Sequence substitutions in a nanobody designed against a PadR domain protein

The target was a transcription regulator PadR N-terminal domain-containing protein from unclassified Chloroflexota.

Target sequence: MTSVYDKDTGEELISPRSFPKLYDKVTRLHKDYLRTLGALPRSWHNYHEWTSQCQAMGIKTHHGTPPERLSPTMIYGVFECRGYIEVRKEEKTNLNLYRLTDKGKGYLDGLLSQD

Starting nanobody, numbered sequentially along the chain: QVQLVESGGGLVQAGGSLRLSCAASGNISNFIAMGWYRQTPGSQRELVATIDDDEDTDAGNTNYVDSVKGRFTISGDNAKNTVYLQMSSLKPEDTAVYYCNLLLFDANQRVLYLYWGQGTQVTVSS

All structures and effects of sequence changes were inferred from computational predictions, and none was measured.

1. Were the binder to take on D53N, Y113T and Y115D, the predicted result was a loss of binding relative to the starting design. In CDR2, D53 had formed a salt bridge with target R69 and backbone hydrogen bonds to target S71 and T73. Both CDR3 tyrosines had rested against target K7, and Y113 also against target Y5. The variant could not be placed reliably, but losing the charge beside R69, the aromatic surfaces or both could account for the decline.

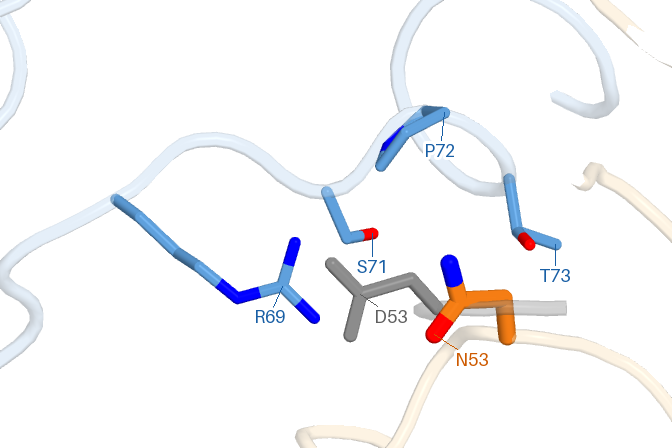
D53N near target R69, S71, P72 and T73, with the old side chain in gray, the new one in orange and target residues in blue. These views use one predicted model apiece and draw its polar contacts as dashes; the text goes by what most predictions agree on, which may be fewer bonds.

2. For the E55Y, T57N and L112T variant, the predicted affinity declined. Binder E55 had paired with target R69, hydrogen-bonded to the S71 backbone and packed against Y33, S71 and M74, whereas binder T57 had only grazed target H62. Binder L112 had lain against target V4 and made strand-like backbone hydrogen bonds with S3 and Y5. No dependable binding mode emerged, so the loss could not be traced to one substitution.

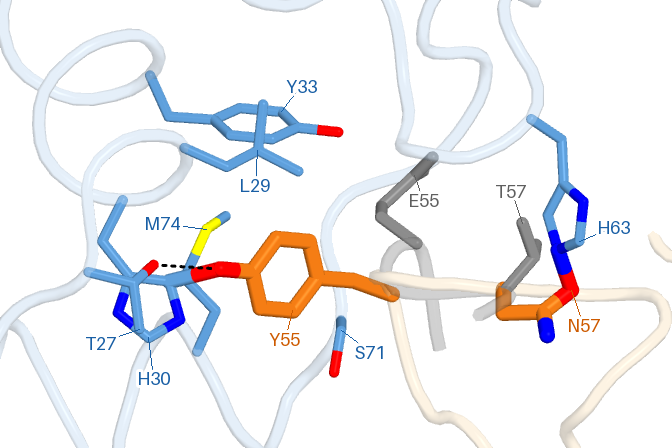
E55Y and T57N with target T27, L29, H30, Y33, H63, S71 and M74.

3. Judged against the best design so far, A33W, E55D and Y113E conferred greatly diminished predicted binding. The small A33 in CDR1 had touched target F19, where tryptophan may have been too bulky. Aspartate shortened the reach of binder position 55, and glutamate removed the ring that had met target Y5 and K7. The new contacts were too uncertain to distinguish these explanations.

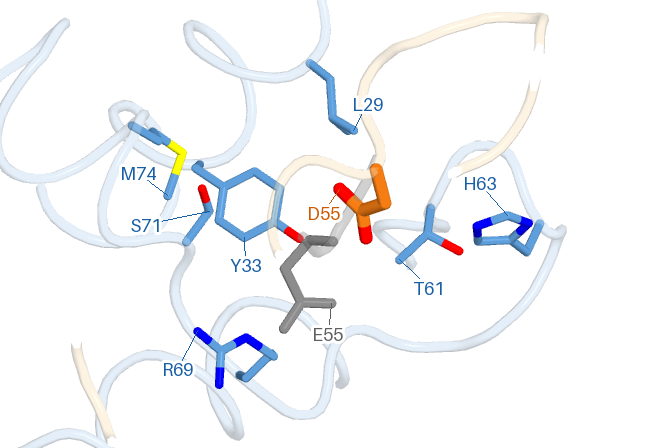
E55D with target L29, Y33, T61, H63, R69, S71 and M74.

4. Had the binder taken on T50K, D54E and L114V, the expected result would have been a large loss of binding. Binder T50 had made no consistent contact, while D54 had hydrogen-bonded to target H30 and touched T73. Binder L114 had paired its backbone with target Y5 and K7 and packed against L13 and F19. The shorter valine may have reached this hydrophobic patch poorly, although there was no reliable structure to show it.

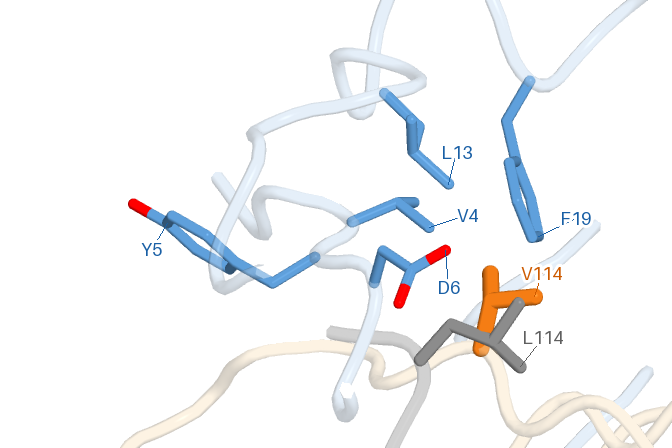
L114V with target V4, Y5, D6, L13 and F19.

5. For the N30H, T57I and L112F variant, the computed affinity held roughly steady. Binder H30 stayed against target Y76 and added a hydrogen bond to it, and binder I57 packed against target H62. F112 preserved the backbone pairing and extended its contacts from target V4 to T2, G77 and C81. A larger nonpolar side chain thus fitted there, but the added contacts brought no clear net benefit, and the substitutions were not kept.

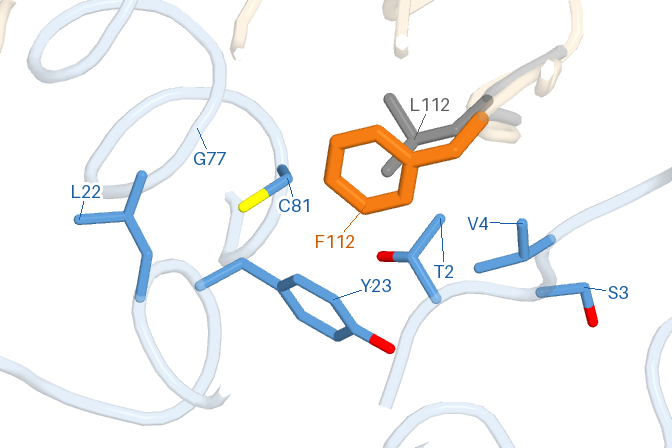
L112F with target T2, S3, V4, L22, Y23, G77 and C81.

6. Compared with the best design so far, N30G, E55F and L112Y conferred much weaker predicted binding. Glycine removed the side chain beside target Y76, and phenylalanine removed a charge that had paired with target R69. Y112 differed from the previously accommodated phenylalanine only by a hydroxyl, which may have suited the site poorly. The complex was too uncertain to separate these effects.

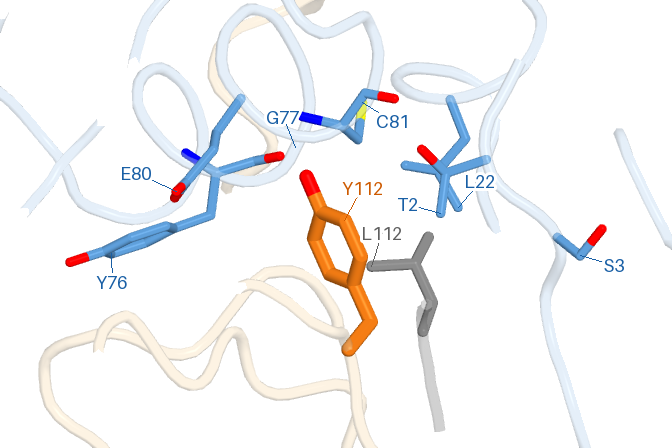
L112Y laid onto the earlier design's pose, with target T2, S3, L22, Y76, G77, E80 and C81.

7. Were the binder to adopt T50L, E55N and D58N, the prediction was for essentially no change in binding. The binder shifted, bringing L50 against target L22 and letting N58 hydrogen-bond to target Y23. N55 exchanged the glutamate's contacts for packing against target H63, while binder D56 picked up a salt bridge with target R69. The acidic loop apparently could compensate by changing partners. The starting design was retained.

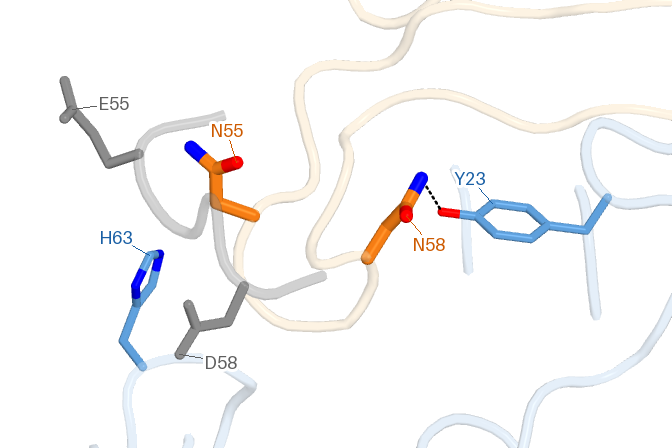
E55N and D58N with target Y23 and H63, the old binder laid onto the new pose.

8. For the D53E, E55W and L103A variant, the predicted affinity fell sharply. Both acidic partners of target R69 were altered, one lengthened and the other replaced by a bulky neutral ring. Alanine also removed most of the CDR3 side chain that L103 had placed against target F19. Either region could have suffered, and no trustworthy arrangement was obtained.

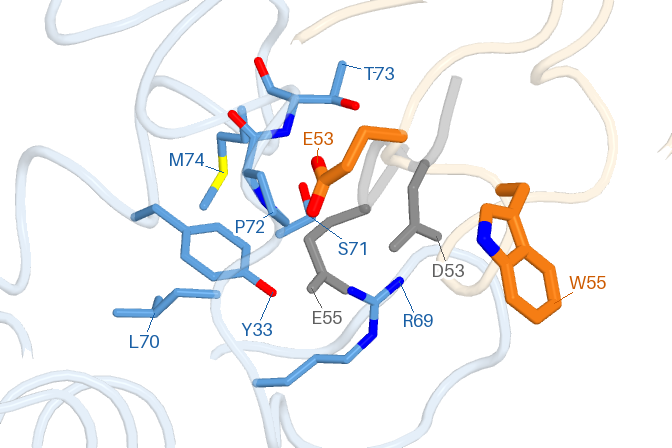
E55W and D53E laid onto the earlier design's pose, with target Y33 and R69 through M74.

9. Judged against the best design so far, N30G, I32V and E55Y conferred improved predicted binding. V32 kept the backbone hydrogen bond to target T73 and the packing against helical Y76 and G77, and also met L22. Binder G30 only brushed target Y76. Y55 gave up the salt bridge but lay against target R69 and bonded through its backbone to H63. Binder D53 and D54 gained backbone hydrogen bonds to target R69 and K21, respectively. Smaller CDR1 side chains may have let both loops settle more favorably. N30G and E55Y had each appeared in a poorer variant, suggesting that the accompanying substitutions mattered. All three were carried forward.

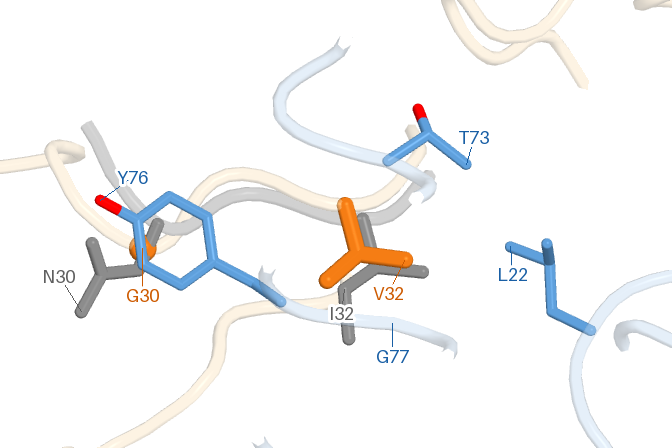
I32V and N30G with target L22, T73, Y76 and G77.

10. Were this new design to take on G30R, Y55E and N108G, the predicted result was an improvement in binding. R30 restored packing against target Y76 and formed a salt bridge with E80, one helical turn away, a pairing suited to arginine's long stem and charged tip. The reinstated E55 packed against target Y33, S71 and M74 and hydrogen-bonded to the first two. Binder G108, like the asparagine before it, made no consistent contact. Binder D53 and D54 lost their recently gained bonds, while F31 met target P72 and binder D56 bonded to target T27. The new polar contacts plausibly helped, although no substitution was tested alone. This variant became the best design so far.

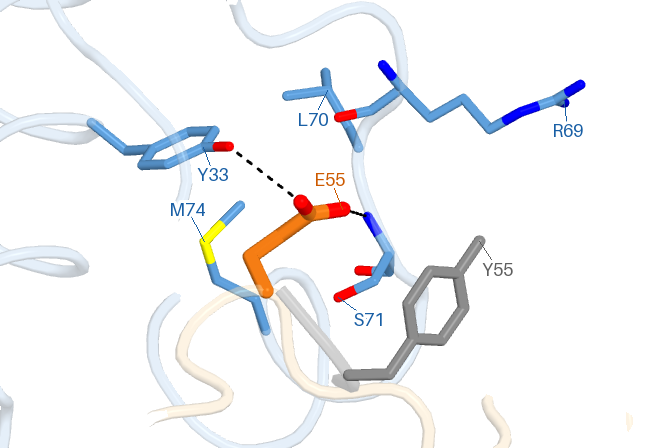
Y55E with target Y33, R69, L70, S71 and M74, the old binder laid onto the new pose.

11. For the L103F, F105W and Y113D variant, the computed affinity declined steeply. Binder L103 had contacted target F19, and binder F105 had lain against target E80 and C81. Larger rings may have crowded these sites, while aspartate removed the aromatic surface facing target Y5 and K7. The variant's own contacts could not be established.

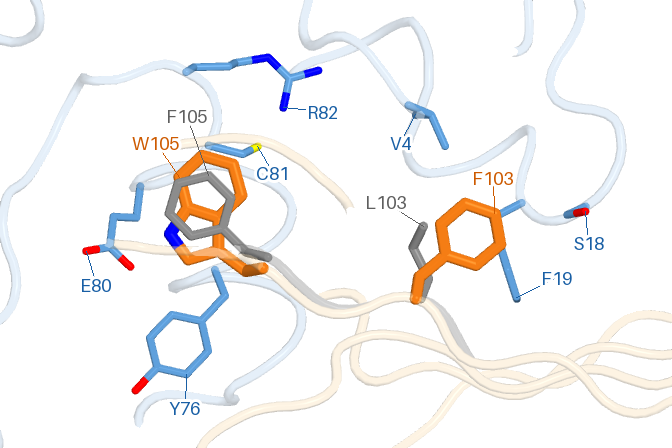
F105W and L103F laid onto the earlier design's pose, with target V4, S18, F19, Y76, E80, C81 and R82.

12. Relative to the best design so far, R30H, D56Q and Y113W conferred far weaker predicted binding. Binder H30 lost the arginine's hold on target Y76 and E80. D56 had hydrogen-bonded to target K21, T27 and H62, whereas Q56 bonded to the backbone of target R69 and S71. W113 still met target Y5 and K7, but the binder shifted and V32 lost its bond to target T73. This suggested that the damage lay mainly in CDR1 and CDR2.

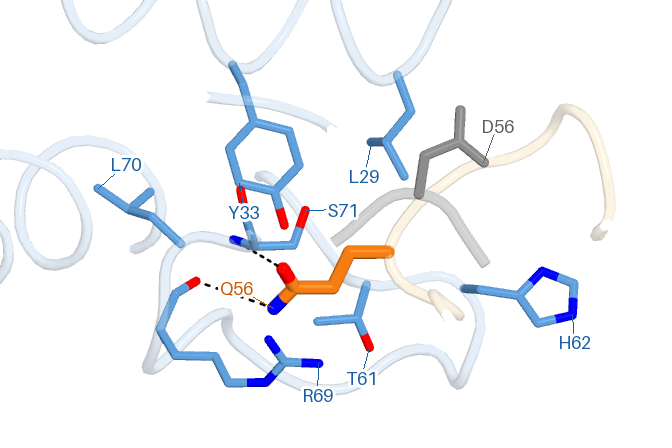
D56Q with target L29, Y33, T61, H62, R69, L70 and S71.

13. Had the binder acquired V32N, E55Q and Y113W, a large loss of binding would have been expected. The polar N32 no longer engaged target T73, Y76 or G77, and Q55 left the glutamate's hydrogen-bond network to skim target H62 and H63. W113 kept the tyrosine's partners, but the binder moved and R30 parted from target Y76 and E80. Detachment of CDR1 from this helix again seemed a likely contributor.

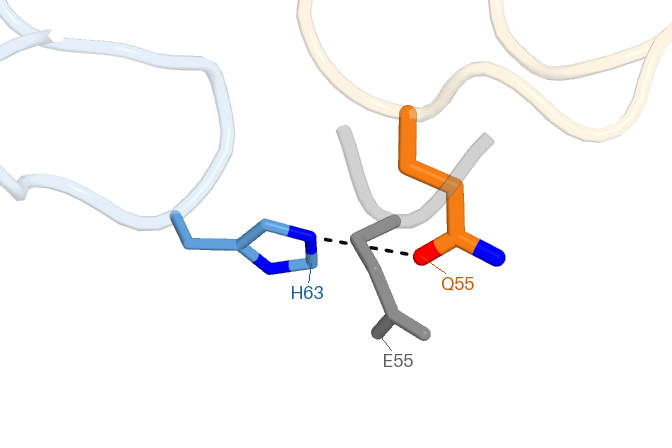
E55Q with target H63, the old binder laid onto the new pose.

14. For the R30S, D54E and V111Y variant, the predicted affinity dropped greatly. The short S30 replaced none of the arginine's contacts. D54 had formed a salt bridge with target K21 and a hydrogen bond to target H30, whereas the longer E54 bonded to target S71. Binder position 111 moved from target Y5 to V4, D6 and L13. These new contacts apparently did not offset a shift that also pulled binder F31 and V32 from target P72, T73 and Y76.

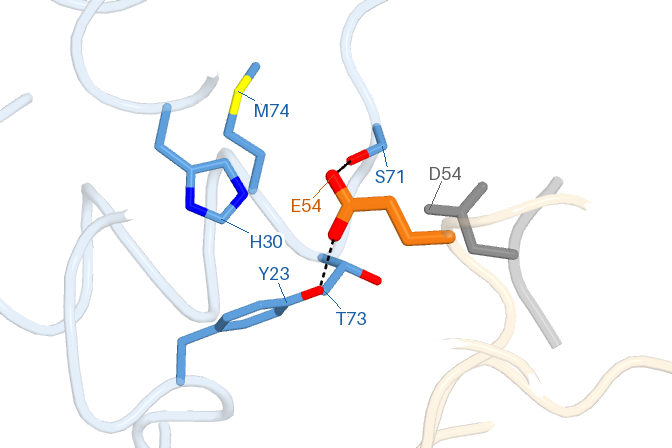
D54E with target Y23, H30, S71, T73 and M74, the old binder laid onto the new pose.

15. Judged against the best design so far, D52Y, D53Y and L112V conferred severely diminished predicted binding. Binder D52 had paired with target K21, and the D53 backbone had bonded to target S71 and T73. Two tyrosines removed charge and added bulk in this closely engaged loop. Valine may also have fallen short of the contacts L112 made with target T2, V4 and C81. No reliable complex was available to check either idea.

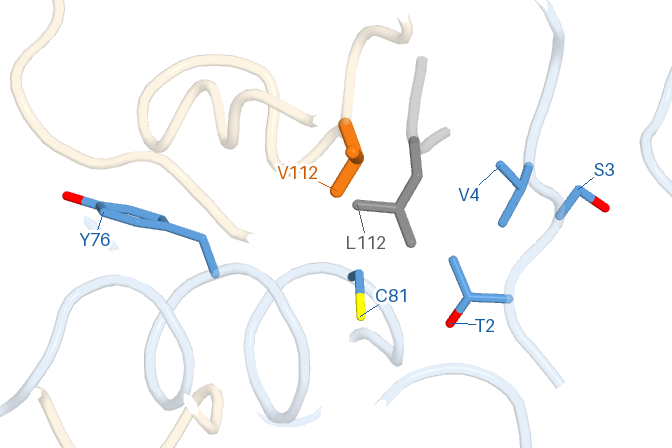
L112V laid onto the earlier design's pose, with target T2, S3, V4, Y76 and C81.

16. Were the binder to take on R30D, V32F and F105L, the modelled result was a large loss of binding. D30 made no lasting contact, consistent with an acid being unable to pair with target E80. The binder sat in a different orientation, in which F32 touched target T73 but lacked the valine's hydrogen bond and its packing against Y76 and G77. Binder L105 met target K7 instead of E80 and C81.

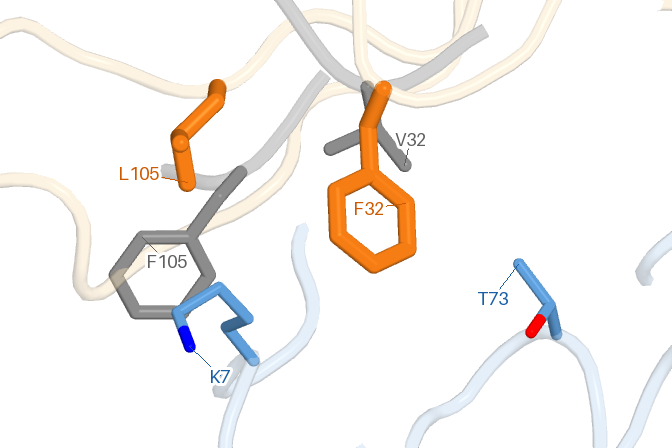
V32F and F105L with target K7 and T73, the old binder laid onto the new pose.

Variant 10 was the best design overall. It differed from the start by N30R, I32V and N108G, had a confidently modelled interface and was predicted to bind far better.

Final sequence: QVQLVESGGGLVQAGGSLRLSCAASGNISRFVAMGWYRQTPGSQRELVATIDDDEDTDAGNTNYVDSVKGRFTISGDNAKNTVYLQMSSLKPEDTAVYYCNLLLFDAGQRVLYLYWGQGTQVTVSS

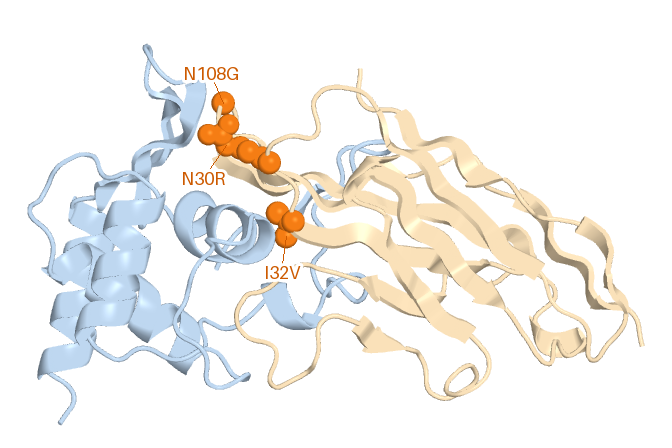
The whole final complex, with the target in pale blue, the binder in pale orange and side chains differing from the start as orange spheres.

The predictions favored a binder that engaged the target with all three loops, although individual preferences remained inferences because substitutions always came in groups. In CDR1, they favored arginine at position 30, spanning target Y76 and E80, and a compact aliphatic residue at 32 against target Y76 and G77. In CDR2, they favored aspartates at 52, 53, 54 and 56, facing a polar surface that included target K21, T27, H30, H62, S71 and T73. Binder position 55 was more permissive, with glutamate in the best design and asparagine or tyrosine accommodated in some combinations. In CDR3, they favored leucines at 112 and 114, pairing through their backbones with target S3, Y5 and K7, and tyrosines at 113 and 115 beside target K7. Phenylalanine was also accommodated at 112. Binder A33, L103 and L114 gave target F19 a hydrophobic surround, and binder F105 covered target E80 and C81.

The predictions disfavored combinations that enlarged or trimmed the side chains around target F19, lengthened or neutralized those four aspartates, replaced binder R30, F105 or Y113, or put a polar or aromatic residue at 32. Additional contacts alone did not ensure better predicted binding, particularly when CDR1 lost its hold on the target helix.